The target was a type III secretion protein from Pseudomonas.

Target sequence: MKLSNEQQDVLQLLAWLHLQCAKPERARVLLEVLLRADPLHRGGCRAAVVVALELGDWAGAERQCLALREAGESRPALWLCLSQAQQMAGRLEQAQASYAEYQRRKARP

Starting minibinder: MSAVEKLKKLFKKLMKQLAKDNPQLNEGDSKADGNPENIIFDPSLKAKFSKKSKKLIKKVFKLLDKVRKKIFKKNGIDVNQ

A model of the two together, with the target as the first chain:
Amino acid sequence: MKLSNEQQDVLQLLAWLHLQCAKPERARVLLEVLLRADPLHRGGCRAAVVVALELGDWAGAERQCLALREAGESRPALWLCLSQAQQMAGRLEQAQASYAEYQRRKARP
Amino acid sequence: MSAVEKLKKLFKKLMKQLAKDNPQLNEGDSKADGNPENIIFDPSLKAKFSKKSKKLIKKVFKLLDKVRKKIFKKNGIDVNQ
């Protein structure tokens, strides 16, 4: 399946709006289509982390966070998402370390 | 003005209004500038919706969903998902 950049933007923006309106299941459908067309779409991968967290897929959220980190994602929110996934999965020491990293990155000038 | 250009204009207007309603969306990773690359990636930040932003959301949803249905039809995906 092939989508233009504009079509990808539409799916990403609509998925984001559904997330802001507490409709993660609708966002998930859109992101599945987007990521099927472009699996490396950075904004889509970021939104997929948020969707996984809102749907209680802690393992999926963690896997996606780790993949984003390996791909060079540097936004502090990555470590916040990772911490949340780890905490909900019961890995409290890892969650604590991830949250500390989030705070260090957020505090940078 | 094309439908895509109208949609981009409306979405930028929505993002400006959301930034007024939610100042925290302009901090760090949570940018409300309408650029898809800067779309919010922080699950701890939930947007609050004023009356004005709710009106803009309805307009933007209608346009985005109309285009989404065309994308789904062309690719053989059930538009009622």

All structures and shifts in binding were computed predictions, and none was checked by measurement.

Changing isoleucine 39 to leucine gave a binder predicted to be on par with the starting baseline. This loop residue stayed against target Trp16 and traded target Leu13 for Gln12, so either branched hydrophobic side chain seemed to serve. Ile39 was retained.

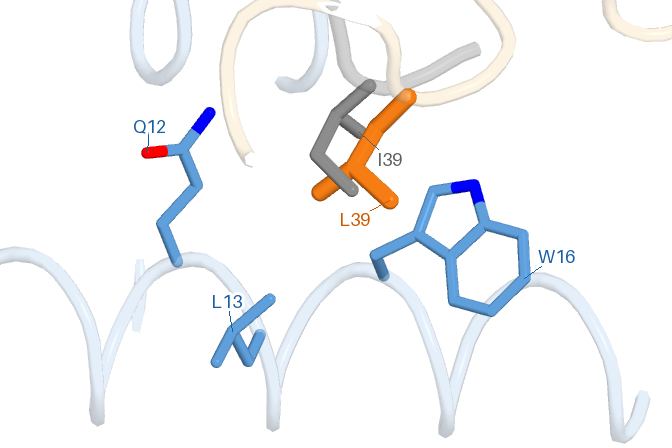
Isoleucine 39 to leucine, with the old side chain gray, the new one orange, and target Gln12, Leu13 and Trp16 blue. In every panel, a dashed line is a polar contact in that particular model; the text follows the consensus of the predictions, so the two can differ.

With proline 36 to alanine and leucine 64 to threonine introduced, predicted affinity fell sharply. Binder Pro36 had touched target Asp9 and Leu13 and made a backbone hydrogen bond to Gln12; alanine kept none of this. Binder Thr64 also lost target Leu13. Proline's rigid ring may have organized the loop, although neither change was tested alone.

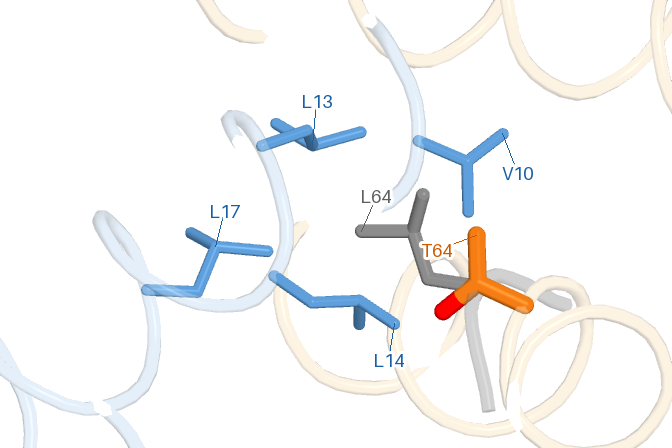
Leucine 64 to threonine, beside target Val10, Leu13, Leu14 and Leu17.

A candidate with alanine 47 to leucine and valine 67 to isoleucine was predicted to bind more tightly. Binder Ala47 had only grazed target Gln20, whereas the longer leucine lay against both Gln20 and Trp16, plausibly burying more surface. Binder position 67 met target Val10 as before. Both changes entered the baseline.

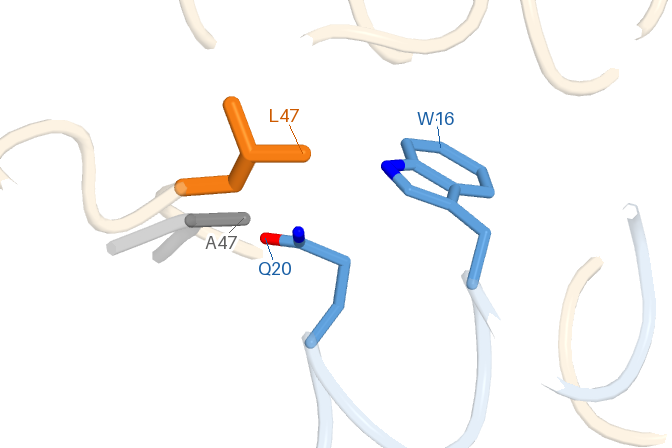
Alanine 47 to leucine, beside target Trp16 and Gln20.

The computed effect of proline 36 to asparagine, glutamate 37 to glutamine and arginine 68 to leucine was strongly unfavorable. The binder shifted, its Asn36 lacked the backbone bond to target Gln12, and its Leu68 withdrew from target Leu14. Hydrogen bonds from binder Gln37 to target Gln12 and Arg46 apparently could not compensate.

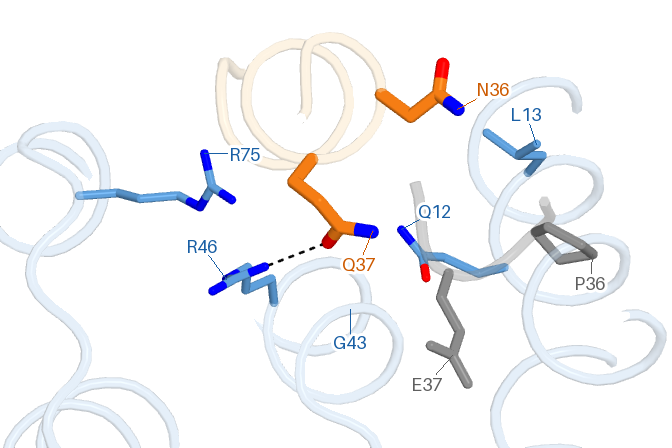
Glutamate 37 to glutamine and proline 36 to asparagine near target Gln12, Arg46 and Arg75, with the old binder overlaid on the new pose.

Isoleucine 40 to proline gave a predicted improvement over the baseline. Isoleucine had scarcely reached target Trp16, but proline rested against it and made a backbone hydrogen bond to it. Binder Ile39 also gained a backbone bond to target Arg75. Proline restricts backbone rotation and may have held the loop in a suitable shape. It was carried forward.

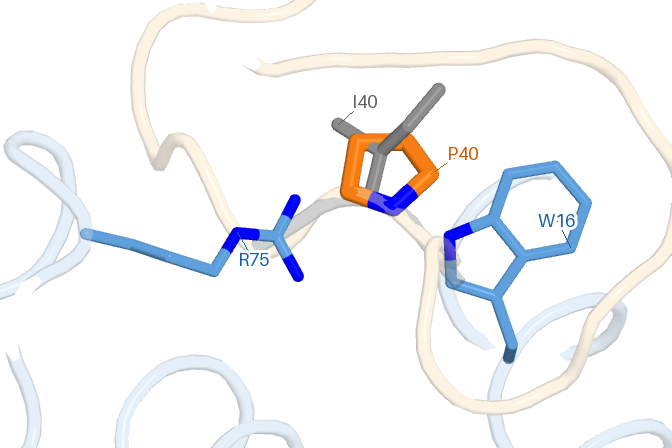
Isoleucine 40 to proline, beside target Trp16 and Arg75.

With proline 36 to lysine, proline 40 to methionine and phenylalanine 41 to tyrosine, modelled affinity fell. The prolines' backbone bonds to target Gln12 and Trp16 disappeared. Binder Tyr41 kept target Arg46 and Ala77 but lost Glu73, Arg75, Leu78 and Cys81. A looser loop or the added hydroxyl could have contributed.

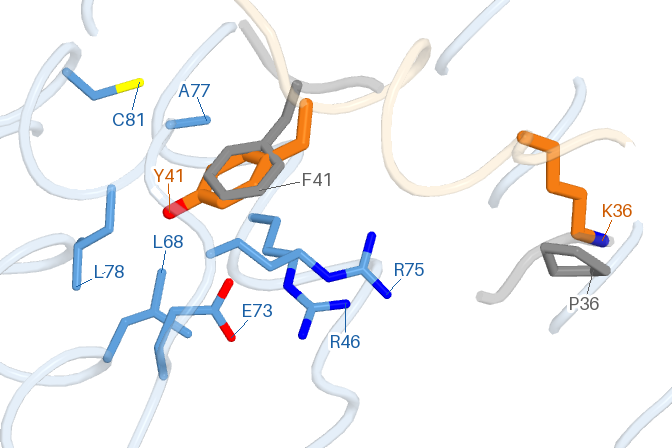
Phenylalanine 41 to tyrosine and proline 36 to lysine, with target Arg46, Ala77, Leu78 and Cys81.

A candidate carrying only phenylalanine 41 to arginine was predicted to bind far more loosely. The ring had nestled among target Arg46, Glu73, Arg75, Ala77, Leu78 and Cys81. Arginine gave up that packing and brought a positive charge close to target Arg75, suggesting repulsion on top of lost burial.

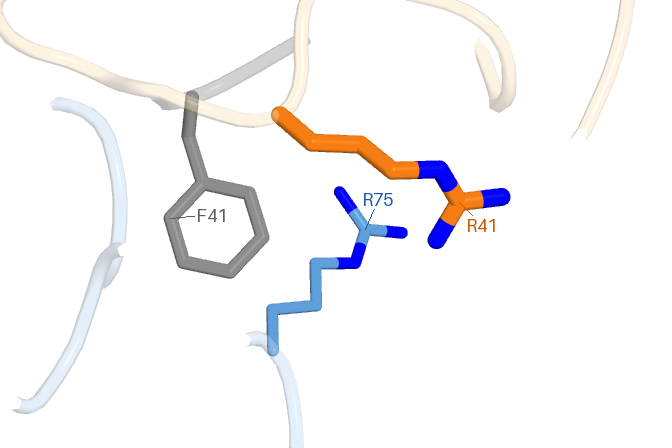
Phenylalanine 41 to arginine near target Arg75, with the old binder overlaid on the new pose.

Together, phenylalanine 41 to serine, aspartate 65 to alanine and isoleucine 71 to aspartate were highly unfavorable for predicted binding. The binder could not be placed reliably, so its new contacts were unknown. Small or charged side chains probably suited neither the Phe41 pocket nor the site of binder Ile71, against target Gln7, Val10 and Leu11.

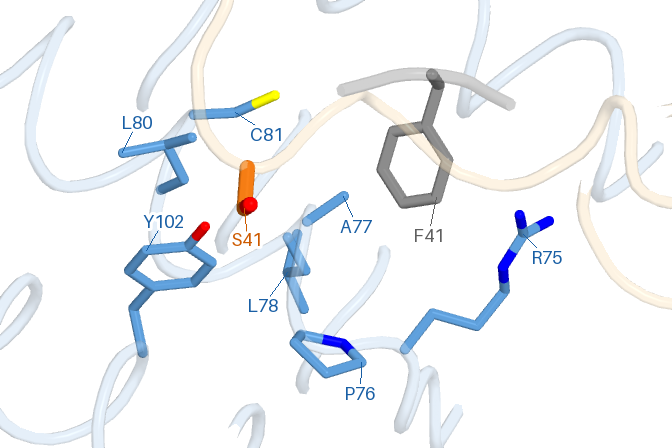
Phenylalanine 41 to serine, overlaid on the earlier pose near target Arg75, Ala77, Leu78 and Cys81.

Phenylalanine 11 to tyrosine, asparagine 38 to aspartate and proline 43 to leucine made what was predicted to be a much poorer binder. Its position 11 lost target Trp16, and position 43 lost target Leu80, Cys81 and Gln84. A new salt bridge from binder Asp38 to target Arg75 seemed insufficient to offset this.

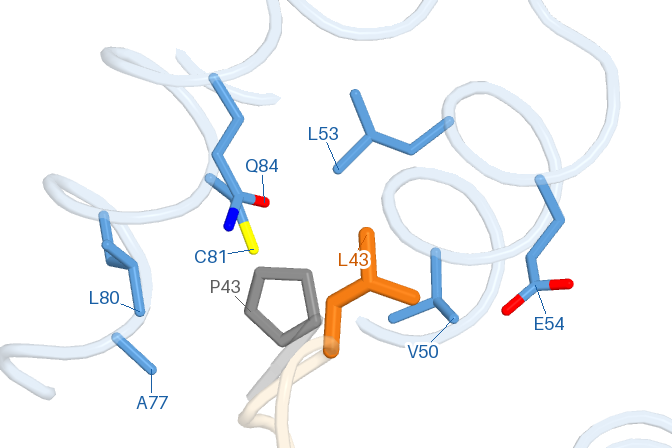
Proline 43 to leucine, beside target Val50, Leu53, Leu80, Cys81 and Gln84.

With isoleucine 39 to tyrosine and phenylalanine 72 to isoleucine, computed affinity dropped steeply. Binder Tyr39 preserved the old contacts, but Ile72 no longer reached target Leu30 and Val33. That hydrophobic patch may need a large side chain, though contacts also shifted elsewhere and tyrosine could have shared the blame.

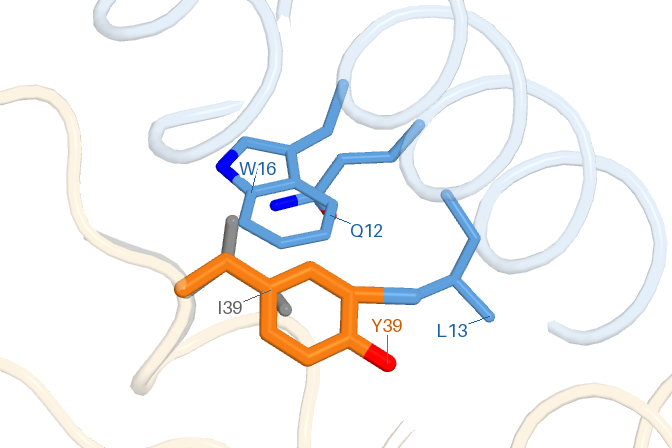
Isoleucine 39 to tyrosine, beside target Gln12, Leu13 and Trp16.

The candidate combining phenylalanine 11 to isoleucine with phenylalanine 61 to aspartate was expected to bind much more loosely. Binder Ile11 lost target Trp16. Binder Phe61 had covered target Leu14, Leu17, His18 and Cys21, a largely nonpolar patch that aspartate only skimmed and where a charge was probably unwelcome.

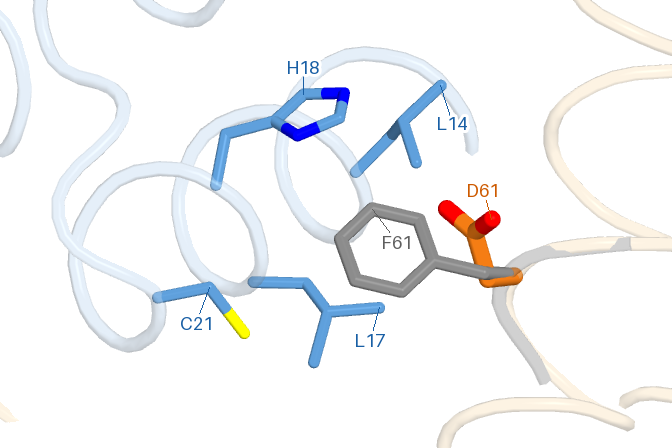
Phenylalanine 61 to aspartate, beside target Leu14, Leu17, His18 and Cys21.

Returning isoleucine 67 to valine was neutral for predicted binding. Both residues touched target Val10, so the extra carbon seemed to add little. This pointed to binder Leu47 as the source of the earlier paired gain. The baseline kept Ile67.

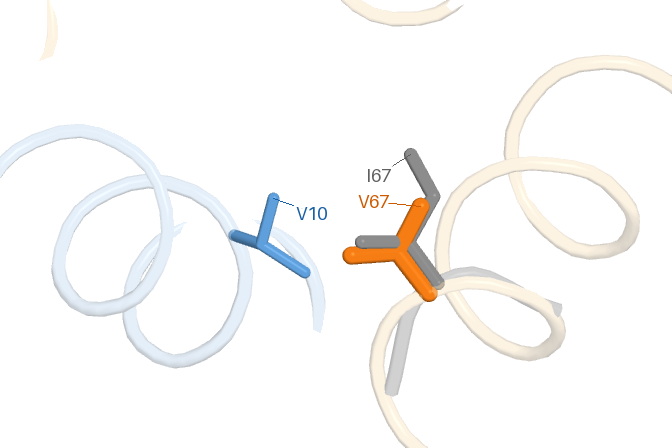
Isoleucine 67 to valine, beside target Val10.

Phenylalanine 41 to glutamate, aspartate 42 to tyrosine and phenylalanine 72 to glycine gave a far poorer predicted binder. No trustworthy arrangement of the complex emerged, so new contacts could not be read. Removing the rings that had met target Leu78 and Cys81 at one site, and Leu30 and Val33 at another, was a plausible cause.

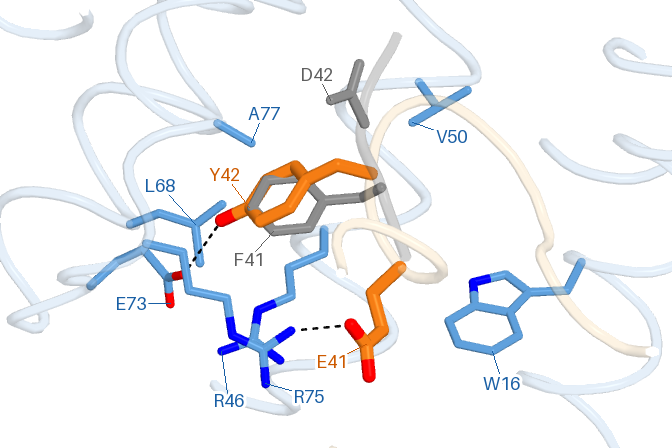
Phenylalanine 41 to glutamate and aspartate 42 to tyrosine, with target Arg46, Glu73, Arg75 and Ala77.

With lysine 8 to arginine introduced, predicted affinity held steady. Lysine had merely brushed target Glu6, and arginine found no lasting partner, so there was apparently little to lose. The baseline stood.

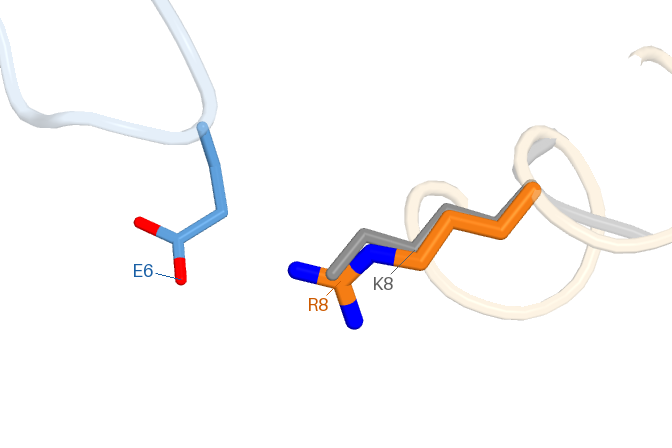
Lysine 8 to arginine, near target Glu6.

A candidate with serine 44 to glutamate, phenylalanine 61 to histidine and leucine 64 to glycine was predicted to bind more tightly. Binder Glu44 settled against target Leu80, which serine had hardly reached, and hydrogen-bonded to target Gln84. On the binder's second helix, His61 kept only target Leu17 and His18, while Gly64 surrendered nearly all contact. Binder Leu7, from the first helix, now met target Val10 and Leu14, perhaps standing in for the missing leucine. No single change could be credited, and all three entered the baseline.

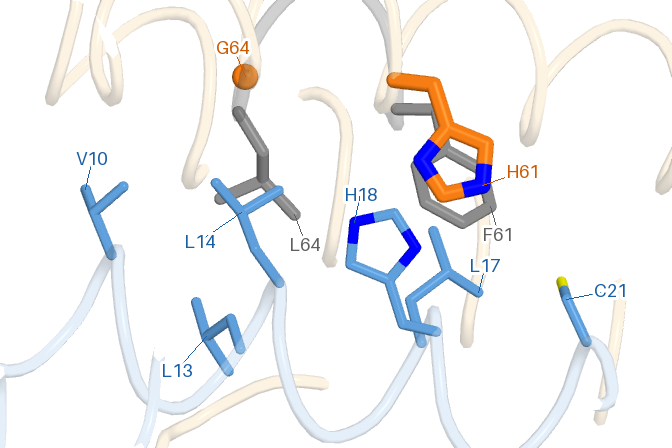
Phenylalanine 61 to histidine and leucine 64 to glycine, beside target Val10, Leu14, Leu17 and His18.

The modelled effect of methionine 15 to isoleucine, leucine 18 to tyrosine and proline 36 to arginine was strongly unfavorable. Binder Arg36 formed a salt bridge with target Asp9, and binder Tyr18 hydrogen-bonded to target Gln20, but the backbone bond from binder Pro40 to target Trp16 was lost, along with some packing. These mixed contacts did not readily explain so large a decline.

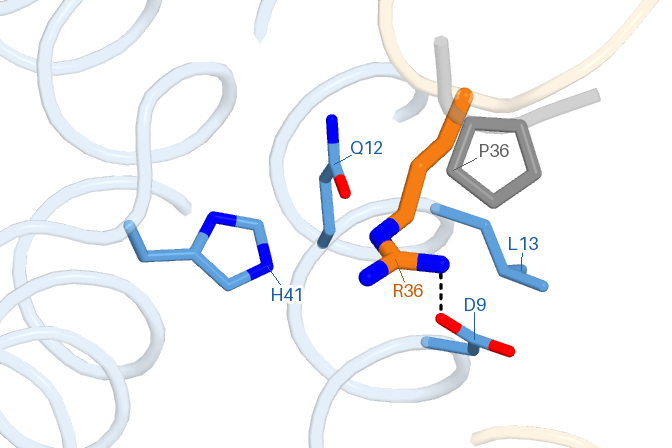
Proline 36 to arginine, beside target Asp9, Gln12 and Leu13.

Phenylalanine 11 to aspartate gave a binder predicted to be poorer than the baseline. The ring had spanned target Leu13, Trp16 and Leu17, whereas aspartate reached only Leu13. A short, charged side chain presumably covered this hydrophobic surface badly.

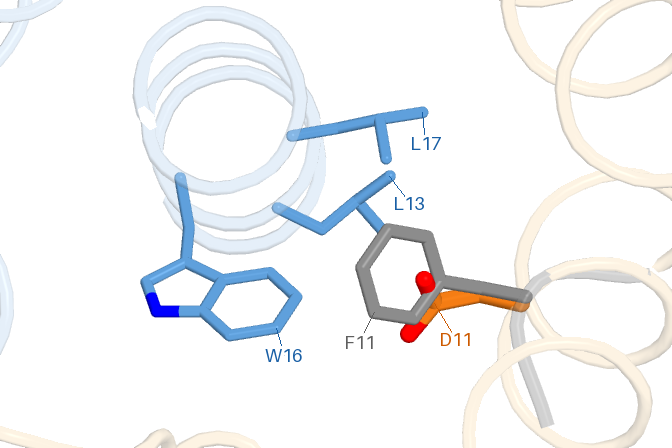
Phenylalanine 11 to aspartate, beside target Leu13, Trp16 and Leu17.

With phenylalanine 41 to leucine, computed affinity fell. Leucine retained target Arg46, Ala77 and Cys81 but lost Val50, Arg75 and Leu78. Hydrophobic character alone seemed insufficient, suggesting that the ring's size and flat shape mattered too.

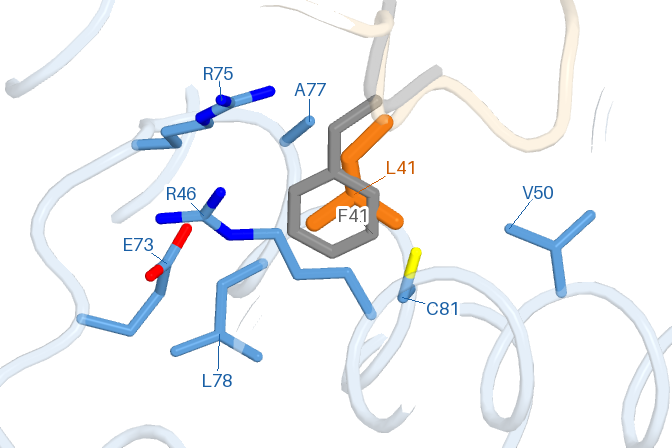
Phenylalanine 41 to leucine, among target Arg46, Val50, Arg75, Ala77, Leu78 and Cys81.

The candidate with leucine 7 to methionine was predicted to bind much like the baseline. Both side chains lay against target Val10 and Leu14, consistent with their similar size and nonpolar character. Binder Leu7 stayed.

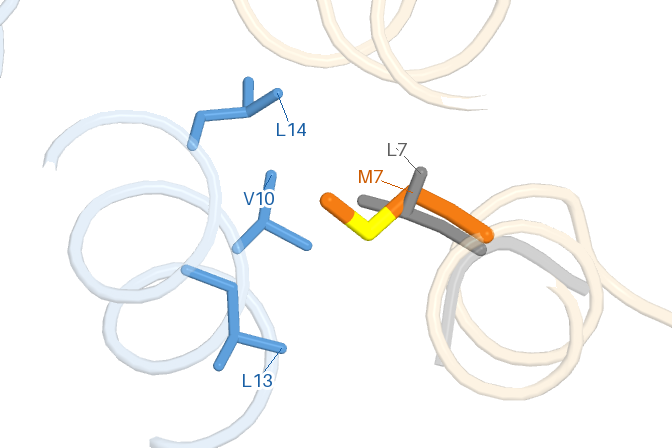
Leucine 7 to methionine, beside target Val10, Leu13 and Leu14.

The best design overall differed from the start by Pro40, Glu44, Leu47, His61, Gly64 and Ile67. It was predicted to bind far better than the start, with a confidently modelled interface.

Final sequence: MSAVEKLKKLFKKLMKQLAKDNPQLNEGDSKADGNPENIPFDPELKLKFSKKSKKLIKKVHKLGDKIRKKIFKKNGIDVNQ

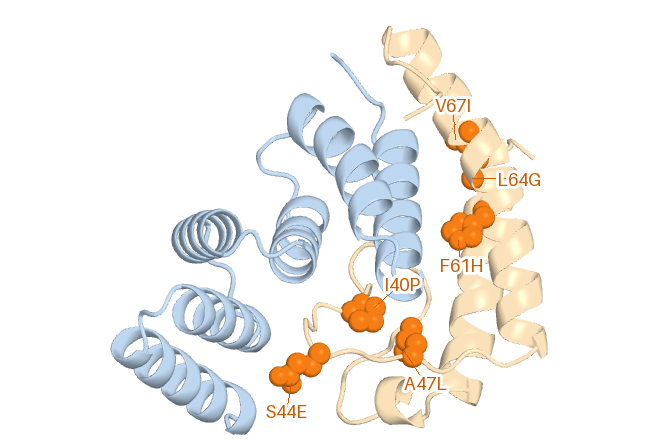
The final complex, with the target pale blue, the binder pale orange, and side chains that differ from the start as orange spheres.

The predictions favored a binder loop with phenylalanine at 41, seated among target Arg46, Val50, Arg75, Ala77, Leu78 and Cys81. They also favored proline at 40 and probably leucine at 47, both against target Trp16. Binder Pro36, bonded through the backbone to target Gln12, seemed worth keeping: every candidate lacking it fared worse, though each carried other changes.

On the binder's helices, the predictions favored hydrophobic cover, with Phe11 over target Leu13, Trp16 and Leu17 and, less certainly, Ile71 against target Leu11 and Phe72 over target Leu30 and Val33. Binder His61 and Gly64 were favored only as a set with Glu44, while positions 7, 8, 39 and 67 tolerated conservative changes. The things to avoid were a smaller or charged side chain at 41, aspartate on the nonpolar patches facing 11 and probably 61, and new salt bridges gained at the expense of existing packing and backbone hydrogen bonds.